Mutating a nanobody against a Burkholderiaceae DUF4157 protein

Our target is a DUF4157 domain-containing protein from Burkholderiaceae: MKIRIHSIWRVVPVPVIVVRRLPGRVVGISLGPLVLVRHGYHDDWPTLVHELEHCKQFWRGGAVIHLVRYLADPKYRLRTEIEAYRAELAACPPAERKGRLYDSADALAFGYGLGVDARACRRLLRVPG

We start from this nanobody, numbered sequentially like the target: QVQLVESGGGLVQAGGSLRLSCAASGFTFSGNRMWWYRQAPGKEREWVAAINASGSSTWYADSVKGRFTISRDNAKNTVYLQMNSLKPEDTAVYYCNVARRGAGGIYLDYWGQGTQVTVSA

In silico complex, binder last:
């Protein structure tokens, strides 16, 4: 087990815990104030930025209250995932951003039970360039 | 559906070279980091190499640094592993891997069926 410390808002520490195994096919997950990631995947910066955005949402949203709202309210879930994907895309080198946008939009459209198509999600995730 | 198909494995003498290919489909290849793993008989699957989406950055396990080179061709949706100075301990099934966000935002991996590499003394 290896621990890396990242920061949100420049001052709040986020433990990123690098483990040898996680259950099933899981390679990374945000657990409120911290991130677990399987060894071999721990240095994909845009993906880490996505998880760090969820850590910010945890603190801004009242910790457990945020987690409950995420599970119970599809509109809150959509908004929080849009924020996380936009942060991911902004952290992405320009040469990789278009491909990442298309893949992220597919994940948003089909991974969260929200009934939004991929084209609409590409519009939601596009940032001024 | 995500599909990863490895090829290029085979039998090679120690000190020889082999080039593996992994053809990818079912996702936006150019937006994703790609990984190679290997699994020897009776051992746990281990990480070998990784390459970022553009191909500008590469990473290697200590056991293969200086001998293996990962590359990609985003026009062909293919990732490669050039293996030089092969040793008998490199004998394994080699797997191509991608990790993507799945249901509920959990980050999940996907694997090919693998290609066998056998290095004889």
């Amino acid at each position: 087990m290896k621990i890396r410390i990242h920061s949100i808002w420049r001052v709040v520490p986020v433990p990123v815990i690098v483990v040898r195994r996680l259950p099933g096919r899981v390679v990374g997950i945000s657990l409120g104030p911290l991130v677990l990631v399987r060894h071999g995947y721990h240095d994909d910066w845009p993906t880490l930025v996505h998880e760090l955005e969820h850590c910010k949402q945890f603190w801004r949203g009242g910790a457990v209250i945020h987690l409950v709202r995420y599970l119970a309210d599809p509109k809150y879930r959509l908004r929080t995932e849009i924020e996380a994907y936009r942060a991911e895309l902004a952290a992405c080198p320009p040469a990789e951003r278009k491909g990442r946008l298309y893949d992220s939009a597919d994940a948003l459209a089909f991974g969260y039970g929200l009934g939004v198509d991929a084209r609409a999600c590409r519009r939601l995730l596009r940032v001024p360039g | 559906q995500v599909q990863l198909v490895e090829s290029g494995g085979g039998l090679v003498q120690a000190g020889g070279s082999l080039r593996l290919s992994c053809a990818a489909s079912g996702f936006t290849f150019s937006g994703n980091r790609m990984w190679w793993y290997r699994q020897a008989p009776g051992k746990e699957r281990e990480w070998v190499a990784a390459i970022n989406a553009s191909g500008s950055s590469t990473w290697y396990a200590d056991s293969v640094k200086g001998r293996f080179t990962i590359s990609r061709d985003n026009a062909k949706n293919t990732v490669y592993l050039q293996m030089n100075s092969l040793k008998p301990e490199d004998t394994a099934v080699y797997y191509c891997n991608v990790a993507r966000r799945g249901a509920g935002g959990i980050y999940l991996d996907y694997w090919g069926q693998g290609t066998q590499v056998t290095v004889s003394a």

All the structures and binding outcomes here are computed predictions, and none has been measured.

Our first candidate carries p.Gly105Asn, p.Asp109Leu and p.Tyr110Val, all in the nanobody's CDR3 loop. Gly105 grazes target Gly111 and Tyr112. Asp109 makes backbone hydrogen bonds with target Arg25 and a salt bridge with target Arg38, while Tyr110 rests against that same Arg25. The candidate scores far below the starting design. It has no reliable bound structure, so contacts cannot tell us which mutation is responsible.

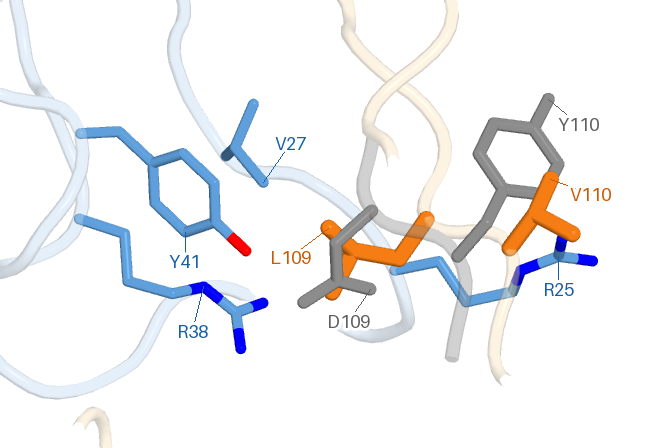
Mutations p.Asp109Leu and p.Tyr110Val near target Arg25 and Arg38, with old side chains in gray, new ones in orange and target residues in blue. Throughout, dashed lines are the polar contacts of just the one model drawn; the text goes by what most predictions agree on, which may be fewer bonds.

Again from the starting design, we take p.Gly31Tyr and p.Arg33Pro in CDR1, with p.Gly102Tyr in CDR3. The Gly31 backbone hydrogen-bonds to target Arg100, Arg33 bonds to the backbone of target Asp43, and Gly102 brushes target Gly111. The combination is predicted to be very damaging. No dependable pose emerges, though proline could plausibly distort the loop as well as remove a hydrogen bond.

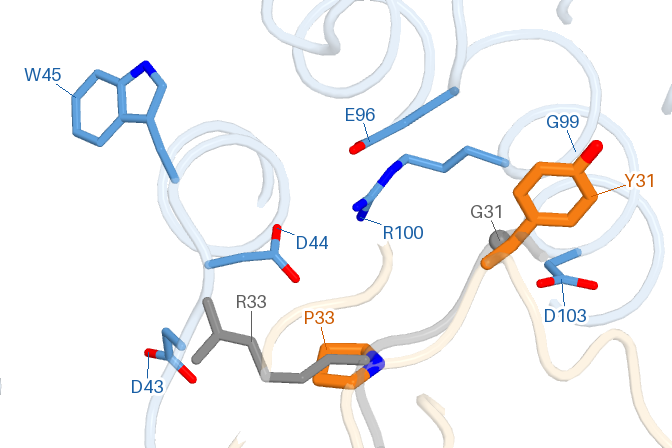
Mutations p.Gly31Tyr and p.Arg33Pro with target Asp43, Asp44 and Arg100.

Now consider a single CDR3 mutation, p.Arg100Ile. The nanobody's own Arg100 forms a salt bridge with target Asp103. The modelled interaction gets much weaker, and the nanobody can no longer be placed with confidence. Isoleucine cannot pair with a carboxylate, so the missing charge is a likely cause.

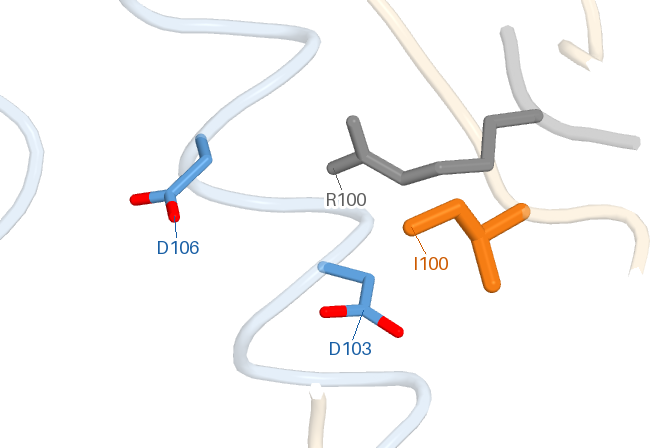
Mutation p.Arg100Ile beside target Asp103 and Asp106.

Next come p.Ser30Val and p.Gly31Ala in CDR1, with p.Asn52Asp in CDR2. Ser30 lightly contacts target Glu96 and Gly99, Gly31 bonds to target Arg100, and Asn52 hydrogen-bonds to target Glu96. This set is expected to reduce affinity sharply. With no trustworthy structure, we can only suspect that an aspartate facing a glutamate introduces repulsion.

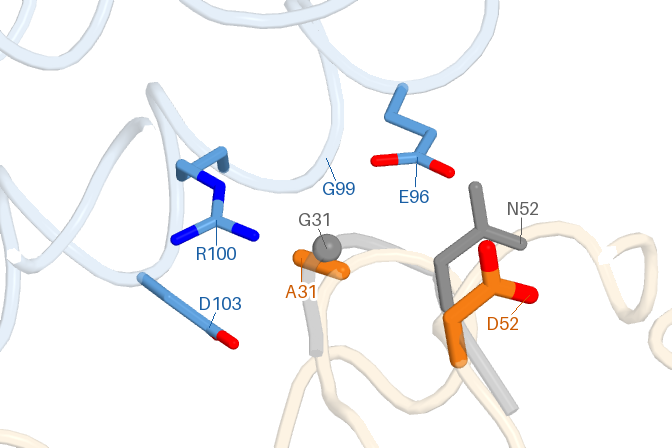
Mutations p.Gly31Ala and p.Asn52Asp with target Glu96, Gly99 and Arg100.

What about p.Asn32Tyr alone? In CDR1, Asn32 hydrogen-bonds to Asp103 on a target helix. The candidate scores far below the starting design and has no convincing pose. Perhaps the bulky ring cannot reproduce asparagine's short-range bond in these surroundings.

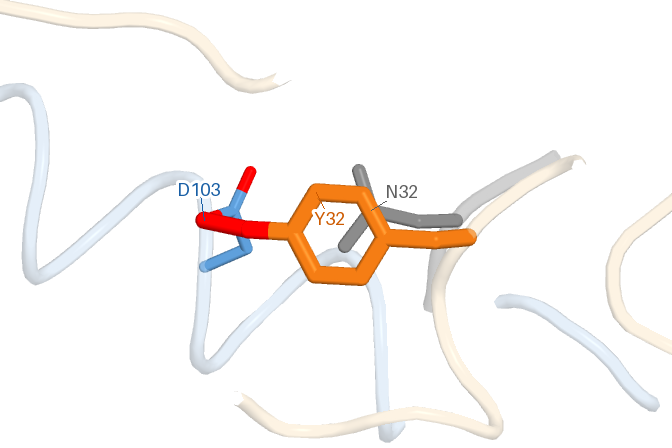
Mutation p.Asn32Tyr beside target Asp103.

Another candidate combines p.Gly31Arg, p.Arg33Tyr and p.Arg100Lys. The original residues engage target Arg100, Asp43 and Asp103, respectively. Together the mutations are predicted to be highly damaging, and the binding geometry is uncertain. The new arginine might be repelled by target Arg100, while the tyrosine takes a positive charge away from an acidic target loop.

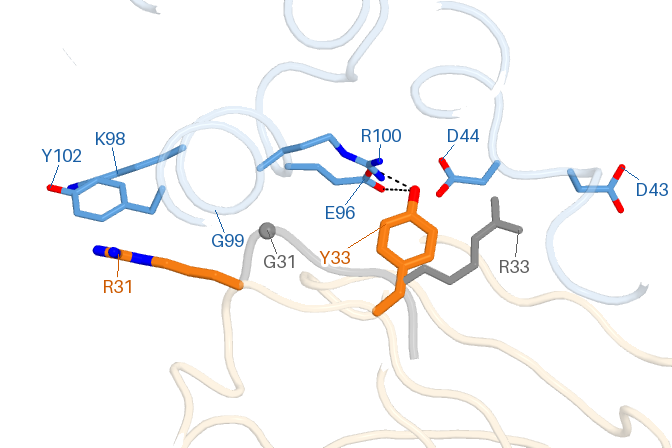
Mutations p.Arg33Tyr and p.Gly31Arg with target Asp43, Asp44, Lys98 and Arg100.

Back in CDR3, p.Ile106Val shortens a side chain that leans on target Val26. The modelled interaction gets stronger. Valine keeps that hydrophobic contact, while elsewhere nanobody Trp35 stops packing against target Gly40. The smaller residue may fit more comfortably, but the contacts do not really explain the gain. We carry Val106 forward in the best design so far.

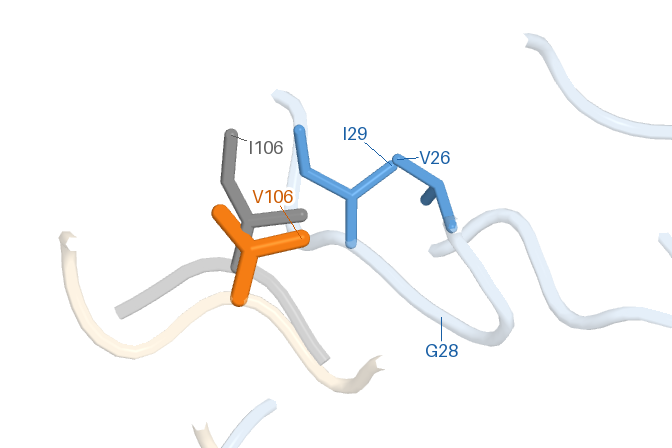
Mutation p.Ile106Val with target Val26, Gly28 and Ile29.

To that we add p.Trp35Phe in CDR1, with p.Tyr107Arg and p.Asp109Ala in CDR3. Trp35 bonds to the backbone of target Gly40 and lies against target Tyr41. Tyr107 pairs its backbone with target Val27 and Gly28 and also hydrogen-bonds to target Asp44. Asp109 holds target Arg25 and Arg38. The trio is expected to enhance affinity, and all three mutations join the best design so far.

Phe35 has no persistent contact and the salt bridge to target Arg38 disappears, yet Arg107 and Ala109 keep the backbone pairing, and Val106 now reaches target Ile29. This suggests that main-chain hydrogen bonds matter more here than the lost side-chain contacts, although we cannot credit any one mutation.

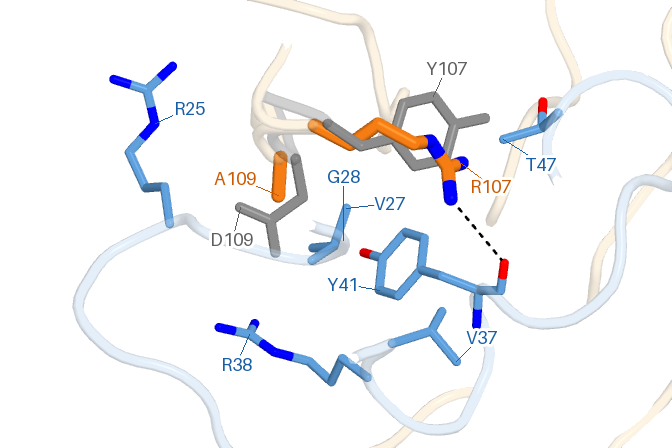
Mutations p.Tyr107Arg and p.Asp109Ala with target Arg25, Val27, Gly28 and Arg38.

On this new background we meet p.Arg100Ile again, with the nanobody's arginine still paired to target Asp103. The candidate scores far below the best design so far. Isoleucine finds no lasting contact with the target, which strengthens the inference that this salt bridge is an anchor.

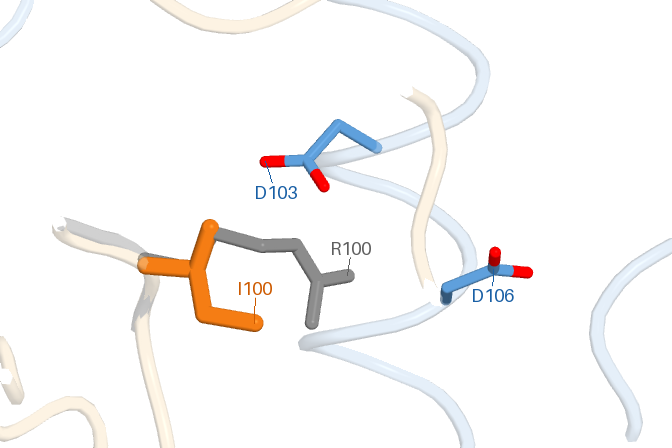
Mutation p.Arg100Ile with target Asp103 and Asp106.

We also revisit p.Asn32Tyr, where asparagine still hydrogen-bonds to target Asp103. The modelled interaction becomes much weaker. Tyrosine only skims that aspartate, and nanobody Ser54 loses its hold on target Glu96. In this setting, accommodating the ring seems to disturb CDR2 as well.

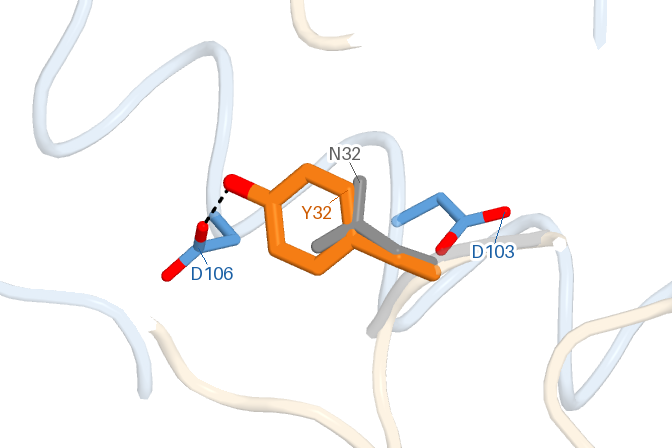
Mutation p.Asn32Tyr near target Asp103 and Asp106, with the old binder laid onto the new pose.

Now take p.Gly31Trp, p.Arg100Ile and p.Leu108Glu. Gly31 at this stage just brushes target Gly99 and Arg100, the nanobody's Arg100 pairs with target Asp103, and Leu108 in CDR3 sits against target Arg25 and Val26. The set is predicted to be severely damaging, with no reliable complex to inspect. Losing the salt bridge could account for that by itself, so we learn little about the other two mutations.

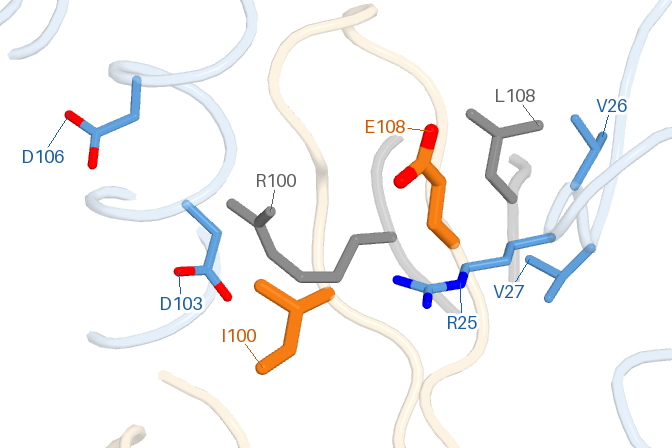
Mutations p.Leu108Glu and p.Arg100Ile with target Arg25, Val26 and Asp103.

The next candidate brings p.Gly104Met, p.Gly105Ser and p.Ala109Asp to CDR3. Gly104 and Ala109 share backbone hydrogen bonds with target Gly111 and Arg25, respectively, and Gly105 grazes target Tyr112. These mutations are expected to reduce affinity greatly.

Yet Met104 packs against target Tyr70 and Leu71, Ser105 bonds to target His54 and Glu81, and Asp109 recovers the salt bridge to target Arg38. Meanwhile, the bond to target Gly111 passes to nanobody Ala103, and nanobody Arg101 loses its bond to target Thr47. The contacts give no clear explanation, but replacing two flexible glycines may strain the loop.

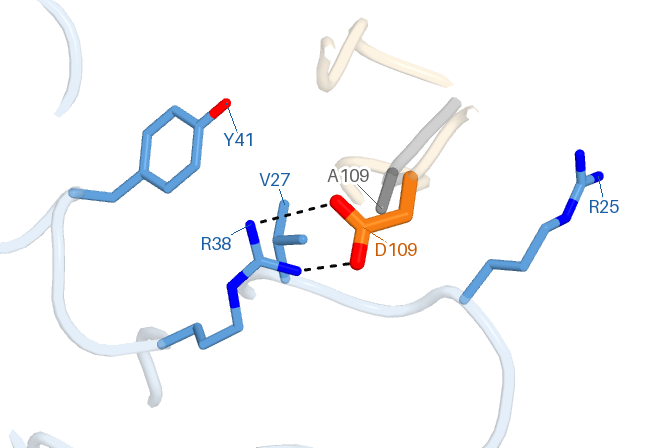
Mutation p.Ala109Asp with target Arg25, Val27 and Arg38.

Consider p.Ala53Ser, p.Arg100Lys and p.Ala103Phe. Ala53 in CDR2 rests on target Glu96. In CDR3, Arg100 pairs with target Asp103, and Ala103 lightly touches target Gly111. The combination is predicted to be tolerated, scoring about level with the best design so far, and is not carried forward. Ser53 and Phe103 make only glancing contacts, while Lys100 preserves the salt bridge. A positive charge, which isoleucine lacks, appears to be what that position needs.

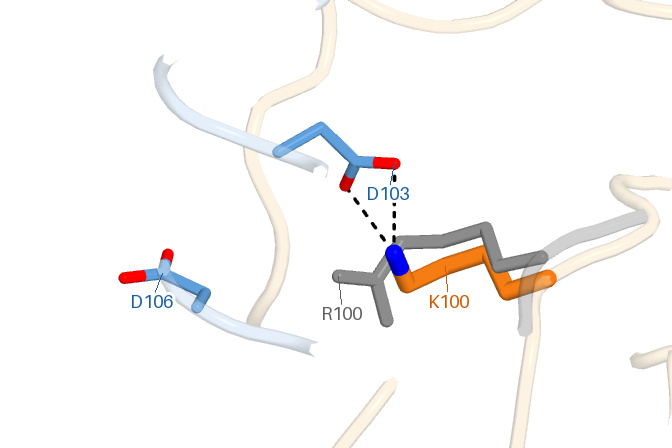
Mutation p.Arg100Lys beside target Asp103 and Asp106.

We turn to p.Phe35Trp, p.Gly105Ser and p.Arg107Ala. Phe35 has no regular partner, Gly105 skims target Tyr112, and Arg107 pairs with the target backbone while packing against target Gly28 and Thr47. The modelled interaction gets far weaker. Trp35 regains its bond to target Gly40 and Ser105 bonds to target His54. Ala107 keeps the backbone pairing but loses target Thr47, and nanobody Gly104 loses its bond to target Gly111. Those losses may outweigh the gains, though no single mutation can be blamed.

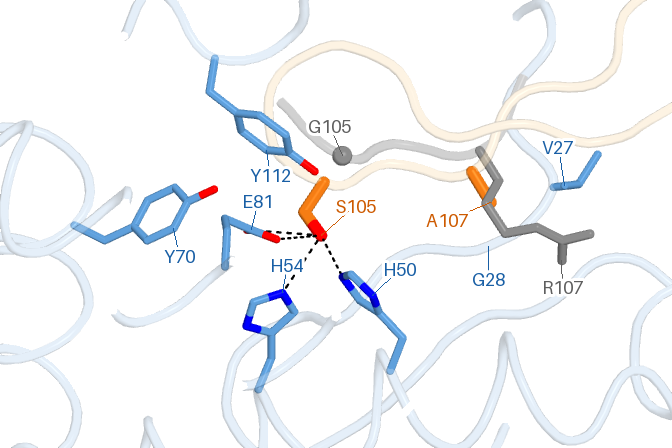
Mutations p.Arg107Ala and p.Gly105Ser with target Val27, Gly28, His54 and Tyr112.

Within CDR3, we next have p.Arg101Phe, p.Gly104Ser and p.Leu108Ser. Arg101 forms salt bridges with target Glu51 and Glu88 and lies against target His50 and Tyr85. Gly104 bonds to target Gly111, and Leu108 covers target Arg25 and Val26. This candidate scores far below the best design so far and yields no credible pose. Removing a positive charge from between two glutamates is one plausible cause, and losing leucine's packing is another.

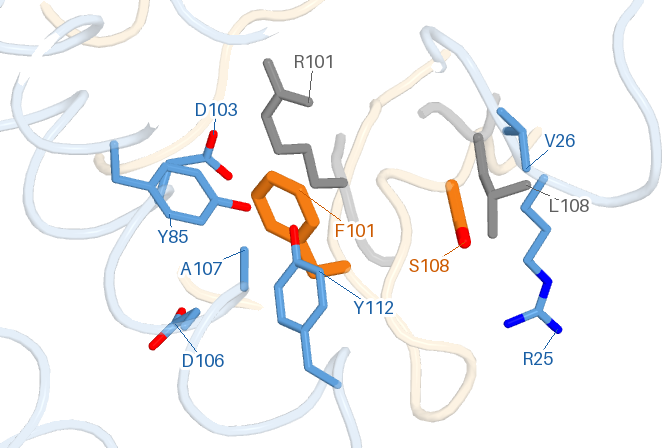
Mutations p.Arg101Phe and p.Leu108Ser with target Arg25, Val26 and Tyr85.

Here is a candidate with p.Gly31Trp, p.Asn32Tyr and p.Val106Leu. Gly31 makes faint contact with target Gly99 and Arg100, Asn32 bonds to target Asp103, and Val106 packs against target Val26 and Ile29. The combination is predicted to be advantageous and becomes the best design so far.

The nanobody shifts on the target. Trp31 lies against target Lys98, Gly99 and Tyr102, and Tyr32 hydrogen-bonds to target Asp103 and the backbone of target Gly99. Leu106 only grazes target Val26. Nanobody Thr28 loses its packing on the helix, while Arg33 gains a salt bridge to target Glu96 but comes close to the like-charged target Arg100.

Remember that Tyr32 alone is predicted to be damaging on two backgrounds. Its effect seems to depend on its companions, perhaps because the shifted pose lets both rings settle over the space left by the target's glycine. We cannot separate the three contributions.

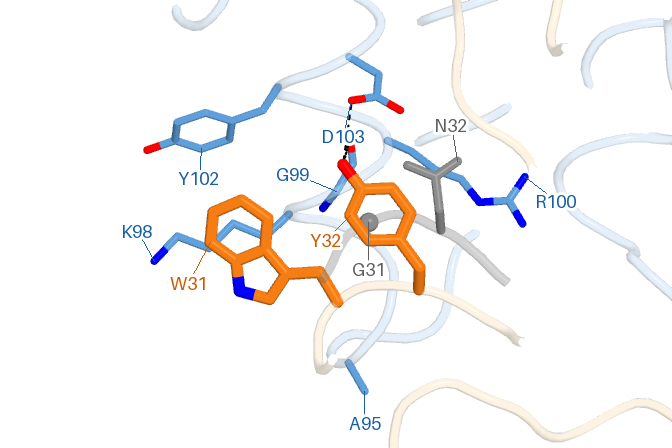
Mutations p.Gly31Trp and p.Asn32Tyr with target Lys98, Gly99, Tyr102 and Asp103.

From there we take p.Arg100Met, p.Arg101Leu and p.Arg107Tyr. These CDR3 arginines now form salt bridges with target Asp103, Glu88 and Asp44, respectively, although Arg107 also sits near the target's Arg100. The mutations are expected to reduce affinity steeply, and no reliable pose remains. Removing three partners for acidic residues at once is the likely reason.

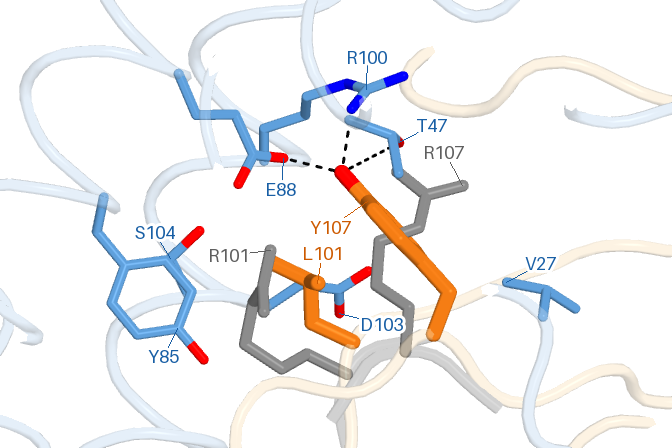
Mutations p.Arg107Tyr and p.Arg101Leu with target Val27, Tyr85, Glu88 and Asp103.

The best design overall therefore carries p.Gly31Trp, p.Asn32Tyr, p.Trp35Phe, p.Ile106Leu, p.Tyr107Arg and p.Asp109Ala. It scores far above the starting design, and its interface is predicted with confidence. Here is its sequence: QVQLVESGGGLVQAGGSLRLSCAASGFTFSWYRMFWYRQAPGKEREWVAAINASGSSTWYADSVKGRFTISRDNAKNTVYLQMNSLKPEDTAVYYCNVARRGAGGLRLAYWGQGTQVTVSA

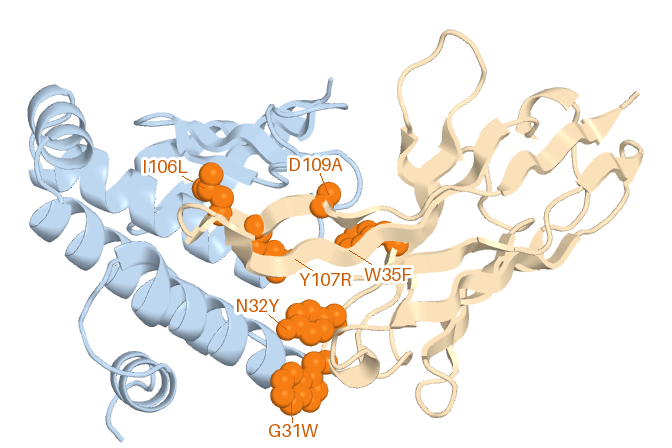
The whole final complex, with the target in pale blue, the binder in pale orange and the side chains that differ from the start as orange spheres.

So what does this target want from a binder? The predictions favor positive charge at nanobody positions 100 and 101, facing target Asp103 and Glu88. The evidence is clearest at 100, where lysine also appears acceptable. They favor backbone pairing from nanobody positions 107 and 109 to target Val27 and Arg25, with arginine at 107 reaching target Asp44, alanine sufficient at 109, and leucine packing between them at 108. In CDR1, they favor tryptophan and tyrosine at 31 and 32 against the helix around target Gly99, an arrangement seen only together with nanobody Leu106.

The predictions argue against hydrophobic replacements for the CDR3 arginines and against introducing Tyr32 alone. They also discourage replacing nanobody Gly104 or Gly105, or making position 108 polar, although that evidence comes only from combined mutations. Extra contacts do not reliably raise predicted affinity here, and the favored designs keep their central charge pairs and backbone pairing in place.